# Designing a minibinder against a rubrerythrin diiron-binding domain

A tyrosine stood out on the helical face of this target, an aromatic ring amid basic side chains, able both to pack against a partner and to form a hydrogen bond with it. The target was a rubrerythrin diiron-binding domain-containing protein from Eubacteriales, or possibly one domain of it, and the binder was a helical miniprotein of 63 residues. Every structure and change in binding described here was computed, and none was measured.

Target sequence: MYPYITNKTQKLNNVKLSNAKLVMSEEEPTIQDMIIDAIKDEEHDFKYYSALSDAITDPTDAETVKSMSLDEYKHKRLLEEIYYALTGAMPQPVEVEIEPISNNLKEEFSNSLFKELEGVELYRELMTSFESLGVRDLFFEILTDEQSHADMLNYLIQK

Starting binder sequence: MTEEQWEVVYQIARTAKNSPEGRANIRELMRGVDGGKDKREIMRLAKKIMKDTERLEELLSRI

Co-folded model of the target and the binder:
């Protein structure tokens, strides 16, 4: 038996759930379910910002939004790693569809801004479910990216 | 960009310095990949970010 080999292939030491947060009724999603839903949202937002960037004619503004798309891709990958550390398995791949980008870009920016703010709240709540400082740092990175995106979207709205 | 191009850009970008220079290098790389630059130019851009040339050759072979 090689316990240290198991420790080398699993990052369980970096993924610890807060005991006070784990008393769940059967009506509430598990932390694993919340992470799966977050992965789906990030996959959607990755594709959405890529398409939104293609619809922007100002090259500087298009690059800003494409950089946000890369951030959402990063968020998906980080969440998949957390899910693996928590469960020992990679999540099932998800296919998401986005609606076509409308010709009203200011409305697209506004809707996205409020979605980003909802993301900040979600990731702050998810962060409270973990004791591992490494995992908490990852959620902090994600939620601060979401806040920065809301700031950039507000800038795009006001221009 | 294709999904494989996004994954390759992500793998390179995650090694970038957390600095204005690092972010600018990522934007240049994304611009090159999205603009269809040839592999030599993409390698040049990526080397500003990732120092492991063998890993870069492996990554860039995928796109």
């Amino acid at each position: 038996m090689y316990p240290y080999i198991t420790n080398k292939t699993q990052k369980l030491n970096n993924v610890k759930l807060s005991n006070a947060k784990l008393v769940m009724s059967e009506e509430e999603p598990t932390i694993q379910d919340m992470i799966i839903d977050a992965i789906k949202d990030e996959e959607h937002d990755f594709k959405y910002y890529s398409a939104l960037s293609d619809a922007i004619t100002d090259p500087t503004d298009a690059e800003t939004v494409k950089s946000m798309s890369l951030d959402e891709y990063k968020h998906k990958r980080l969440l998949e790693e957390i899910y693996y550390a928590l469960t020992g398995a990679m999540p099932q791949p998800v296919e998401v569809e986005i609606e076509p980008i409308s010709n009203n870009l200011k409305e697209e920016f506004s809707n996205s801004l409020f979605k980003e703010l909802e993301g900040v709240e979600l990731y702050r709540e998810l962060m409270t479910s973990f004791e591992s400082l490494g995992v908490r740092d990852l959620f902090f990175e994600i939620l601060t990216d979401e806040q920065s995106h809301a700031d950039m979207l507000n800038y795009l709205i006001q221009k | 960009m294709t999904e494989e191009q996004w994954e390759v850009v992500y793998q390179i970008a995650r090694t970038a310095k957390n600095s204005p220079e690092g972010r600018a290098n990522i934007r240049e790389l994304m611009r090159g990949v999205d603009g269809g630059k040839d592999k030599r130019e993409i390698m040049r851009l990526a080397k500003k970010i990732m120092k492991d040339t063998e890993r870069l050759e492996e990554l860039l072979s995928r796109i």

That tyrosine was the target's Tyr73. The binder's first helix lay against it and the neighboring Phe46, Leu70 and Arg77, while its second helix met target residues from Glu63 to Leu70. Each variant was made from, and compared with, the best design up to that point, called the parent sequence.

## E3D and M30Y

The binder's Glu3, in the first helix, formed a salt bridge with the target's Lys47 but sat near the like charge of Glu43. Its Met30, in the second helix, rested against target Lys66, Ser67 and Leu70. Together, E3D and M30Y were predicted to diminish binding. The variant could not be placed reliably on the target. A shorter acid or a bulky ring might each have fitted poorly, but their effects could not be separated.

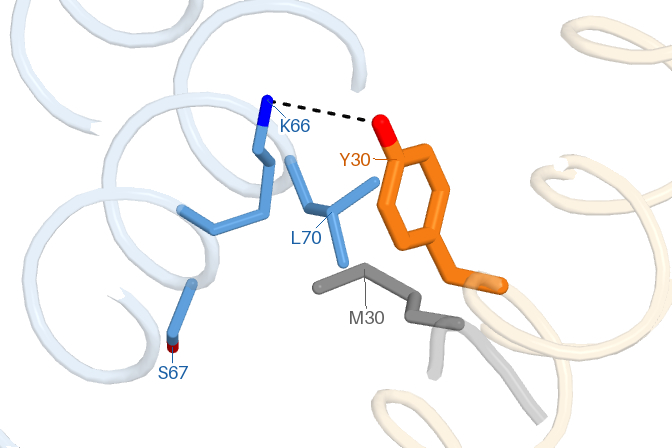
M30Y beside target Lys66, Ser67 and Leu70, with the old side chain in gray, the new one in orange and target residues in blue. Each close-up shows one of several predicted models, with close polar atoms joined by dashes; the text follows the consensus of the predictions, so the two can differ.

## W6D and M30L

Binder Trp6, in the first helix, lay among the target's Phe46, Lys66, Ser69, Leu70 and Tyr73, and Met30 shared Lys66 and Leu70 with it. The calculation strongly disfavored W6D with M30L. No dependable complex emerged. Putting a small charged group where a large ring had covered nonpolar surface was the likelier cause, although both positions had changed.

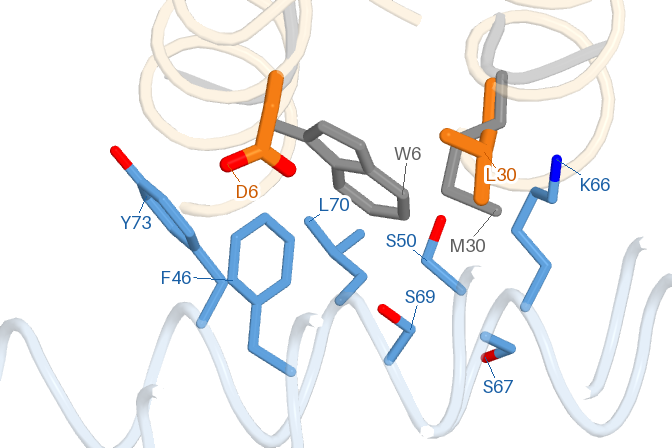
W6D and M30L overlaid on the parent's pose, with target residues including Phe46, Ser67, Leu70 and Tyr73.

## W6Y and E7D

W6Y changed the same ring, while E7D shortened the adjacent binder glutamate, which touched and hydrogen-bonded to target Tyr73 and formed a salt bridge with Arg77. This pair was predicted to boost binding greatly, and the variant became the parent sequence.

Tyr6 still met Phe46, Ser69, Leu70 and Tyr73, exchanged Lys66 for Ser50, and made hydrogen bonds to both serines. Asp7 preserved the glutamate's interactions. Elsewhere, binder Glu3 settled against target Phe46, binder Asn18 hydrogen-bonded to target Tyr4, and binder Ile26 reached target Pro3. A ring tipped with a hydroxyl plausibly suited a nonpolar pocket lined with serines, but neither substitution was tested alone.

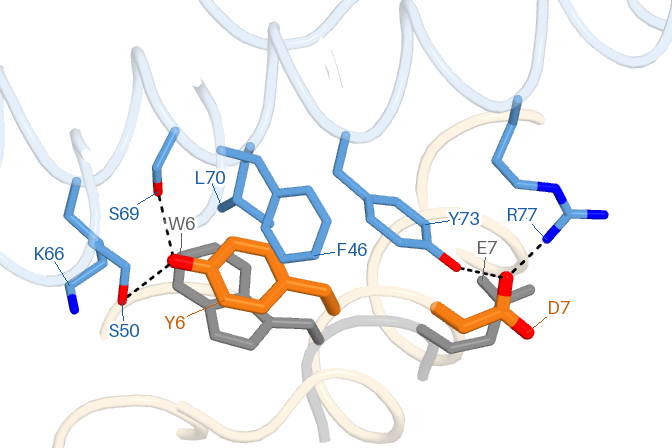
W6Y and E7D with target residues including Phe46, Ser50, Ser69, Tyr73 and Arg77.

## R23Y

Arg23, in the binder's second helix, only grazed the target's Tyr2. The R23Y variant was predicted to bind much worse. Its position on the target was uncertain, and so faint an original contact did not account for the loss.

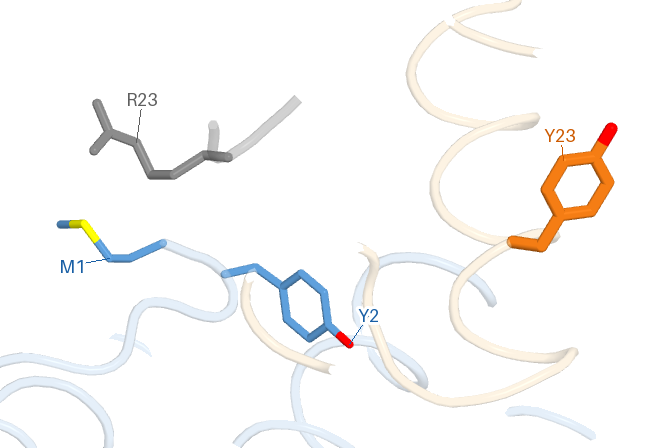
R23Y overlaid on the parent's pose near target Met1 and Tyr2.

## D34A

Further along that helix, binder Asp34 leaned on the target's Lys66 and paired with its charge. D34A was predicted to be damaging. Alanine made no lasting contact with the target, which suggested that this position needed a side chain able to reach the lysine.

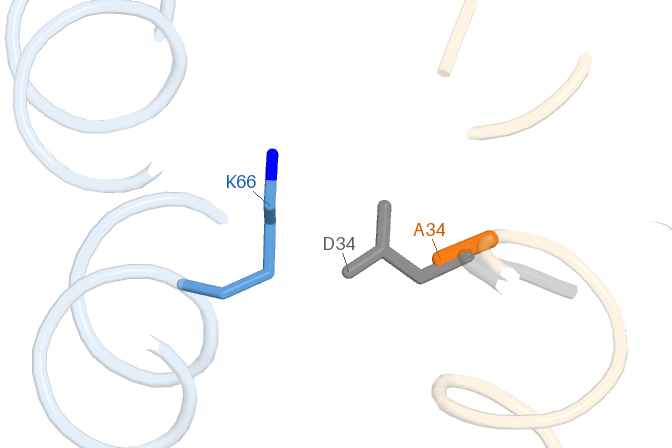
D34A beside target Lys66.

## Y6R

The binder's Tyr6 sat against target Phe46, Leu70 and Tyr73, with hydrogen bonds to Ser50 and Ser69. Y6R was predicted to diminish binding sharply. The model found no convincing arrangement of the two proteins. Arginine can donate hydrogen bonds, but it probably replaced the aromatic surface poorly, and it brought positive charge to an already basic region.

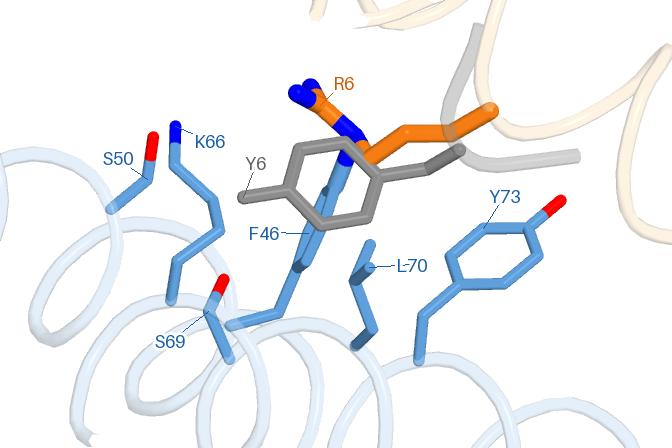
Y6R with target residues including Phe46, Ser50, Ser69, Leu70 and Tyr73.

## Y6N

Y6N put a small neutral amide in place of the same tyrosine, with its ring contacts and bonds to the target's serines. The calculation heavily disfavored this variant, again leaving the binding geometry unresolved. Acidic, basic and neutral polar residues had now all fared badly here, so the pocket appeared to need an aromatic ring.

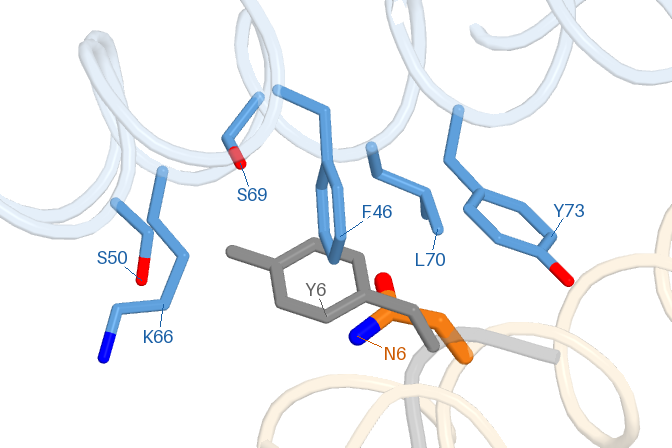
Y6N amid target Phe46, Ser50, Lys66, Ser69, Leu70 and Tyr73.

## N18T and R23F

Asn18, in a binder loop, lay against and hydrogen-bonded to the target's Tyr4, while binder Arg23 brushed Tyr2. Combining N18T with R23F was predicted to be severely damaging. No trustworthy complex was obtained. The result echoed the earlier aromatic substitution at position 23, though the loop change could also have contributed.

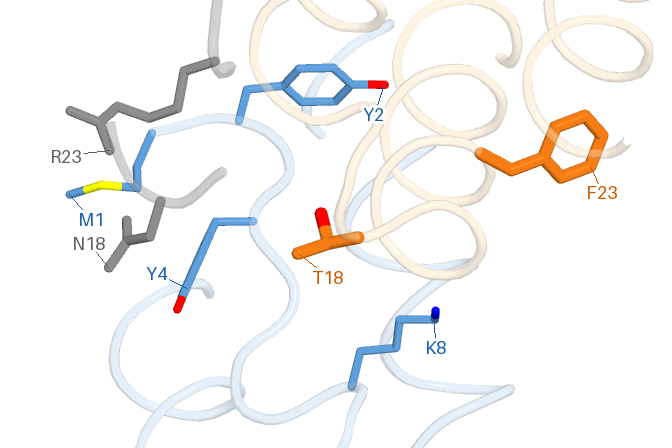
N18T and R23F overlaid on the parent's pose near target Met1, Tyr2, Tyr4 and Lys8.

## E3A

In this parent, binder Glu3 touched target Phe46 and formed a salt bridge with Lys76, still close to Glu43. E3A was predicted to be tolerated, with essentially no change, and was not carried forward.

Alanine kept the Phe46 contact. Binder Arg14 gained a hydrogen bond to target Thr9, while binder Ile26 and Met30 lost touch with target Pro3 and Ser67, respectively. Removing the acid may have cost about as much attraction as it relieved repulsion.

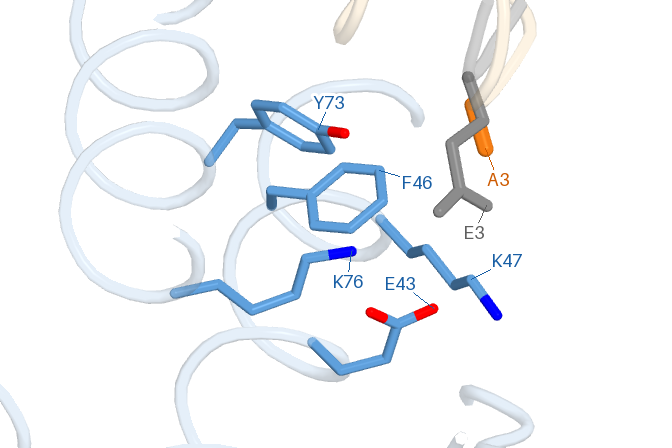
E3A with target Glu43, Phe46, Lys47, Tyr73 and Lys76.

## R23F and M30Q

R23F again replaced the arginine that skimmed target Tyr2, this time with M30Q, at a methionine that spanned target Glu63, Lys66, Ser67 and Leu70. The variant was predicted to bind worse. Phe23 found no stable partner, and Gln30 retained only Leu70. A polar amide may have covered this patch less well than methionine, but the phenylalanine could have shared the blame.

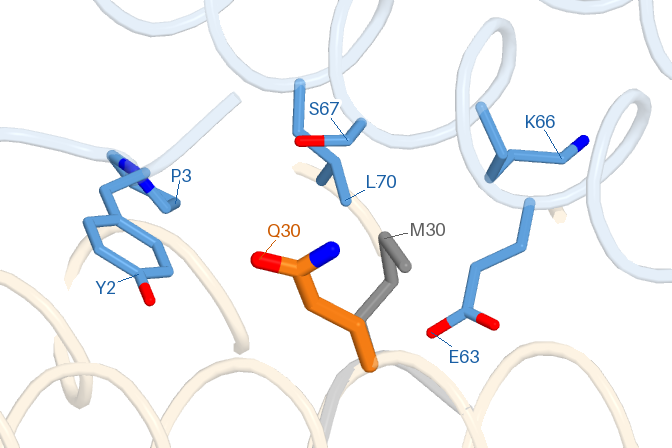
R23F and M30Q's variant, shown at M30Q, with target residues including Glu63, Lys66, Ser67 and Leu70.

## M30L

M30L alone replaced the binder methionine lying across target Glu63, Lys66, Ser67 and Leu70. It was predicted to be advantageous and joined W6Y and E7D in the parent sequence.

Leucine kept all those partners except Glu63, and binder Arg14 gained a hydrogen bond to target Thr9. That bond had also appeared with E3A, without net benefit. More likely, a compact and less flexible hydrophobic side chain fitted well against Leu70 and the aliphatic stem of Lys66. The result also pointed to W6D as the problem in the earlier pairing with M30L.

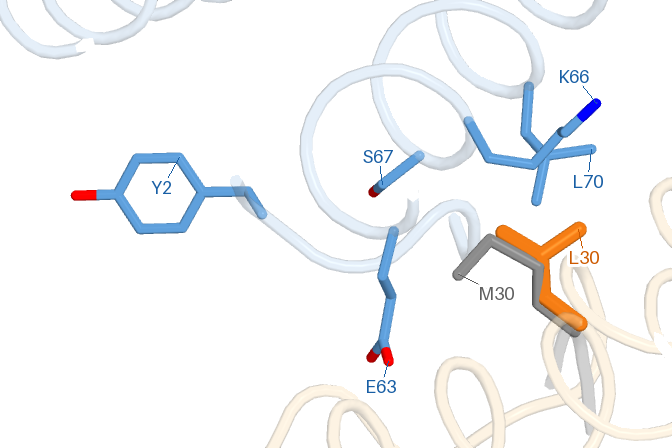
M30L with target Tyr2, Glu63, Lys66, Ser67 and Leu70.

## R27Q and D34N

In the binder's second helix, Arg27 rested on target Glu63, and Asp34 formed its salt bridge with Lys66 while lying near the target's Asp54. R27Q with D34N was predicted to leave binding about the same, so the parent was retained.

Gln27 hydrogen-bonded to Ser67 instead, and Asn34 stayed against Lys66 without the salt bridge or the nearby like charge. Set beside D34A, this suggested that reaching Lys66 mattered more than charge, although R27Q might have offset a loss.

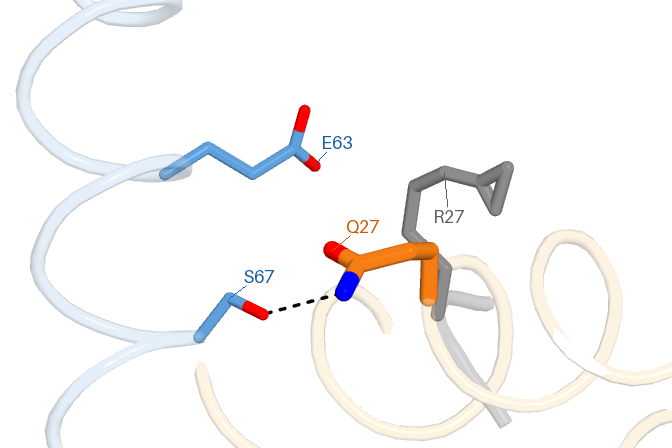
R27Q near target Glu63 and Ser67.

## A13G

Ala13, in the binder's first helix, made only marginal contact with the target's Ile5. A13G was predicted to diminish binding greatly. The variant had no well-defined placement. Glycine tends to destabilize helices, so it may have loosened the one carrying much of the interface.

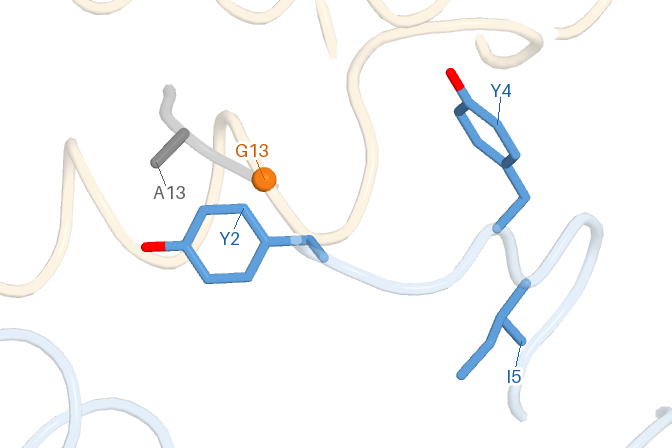
A13G near target Tyr2, Tyr4 and Ile5.

## N18P and K51P

The binder's loop residues Asn18 and Lys51 had no persistent target contacts in this parent. N18P and K51P together were predicted to be tolerated, without a clear gain, and neither was kept. The prolines also stayed out of the interface. These loops apparently accepted a more restricted backbone, and the earlier bond from Asn18 to target Tyr4 seemed dispensable.

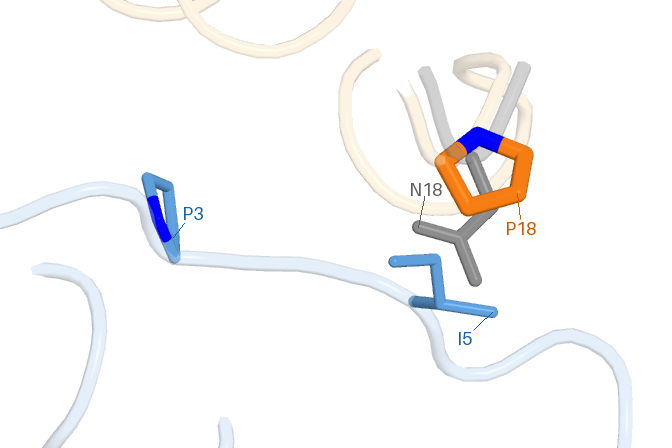
N18P near target Pro3 and Ile5.

## Q11L

Gln11, in the binder's first helix, just reached the target's Arg77. The calculation strongly disfavored Q11L. It produced no reliable binding geometry. Leucine may have been ill suited to a charged edge of the site, but the contacts did not explain so large an effect.

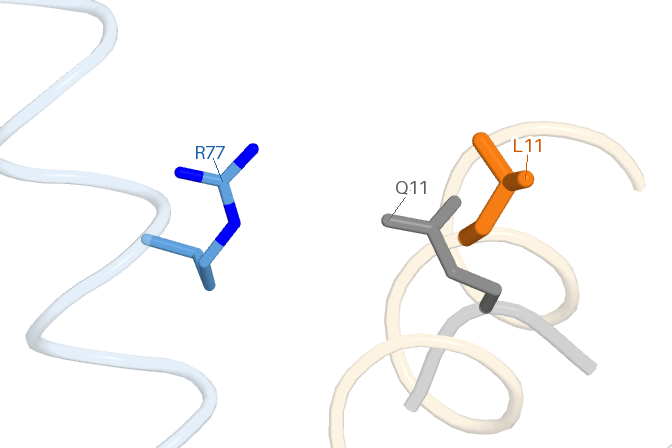
Q11L beside target Arg77.

## A16S

Ala16, in the binder loop following the first helix, lightly touched the target's Ile5. With A16S, the binder was predicted to bind far worse. Where it sat remained in doubt. A hydroxyl might have been unwelcome beside isoleucine or disturbed the loop, but the slight contact offered no firm explanation.

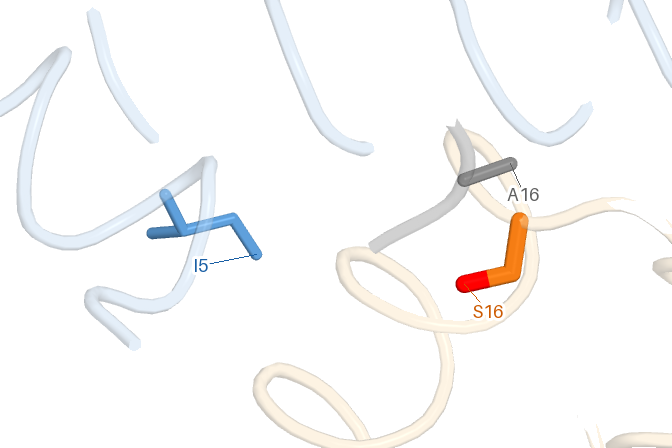
A16S beside target Ile5.

## What the target wanted from a binder

The best design carried W6Y, E7D and M30L. It was predicted to bind far better than the starting design, with a confidently modelled interface.

Final binder sequence: MTEEQYDVVYQIARTAKNSPEGRANIRELLRGVDGGKDKREIMRLAKKIMKDTERLEELLSRI

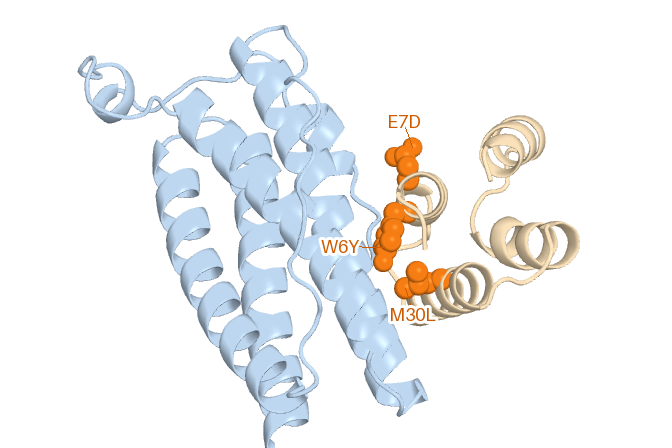
The whole final complex, with the target in pale blue, the binder in pale orange and side chains that differ from the start as orange spheres.

The predictions favored an aromatic residue at binder position 6, with tyrosine lying against target Phe46, Leu70 and Tyr73 and bonding to Ser50 and Ser69. Its accompanying acid at position 7 engaged Tyr73 and Arg77. Position 30 did best with hydrophobic leucine over Lys66, Ser67 and Leu70, and position 34 appeared to need enough length to reach Lys66, as aspartate and asparagine had.

Other binder residues supported the modelled interface but were never varied. Val9 touched target Leu70, Tyr10 lay along Tyr73, Lys74 and Arg77, and Arg14 and Arg31 formed salt bridges with Glu81 and Glu63, respectively.

The calculations argued against nonaromatic polar residues at position 6 and alanine at 34. Variants with aromatics at 23, or with tyrosine or glutamine at 30, were also disfavored, though most carried a second substitution. Finally, the predictions favored keeping Gln11, Ala13 and Ala16, where substitutions were costly even though these binder residues scarcely met the target.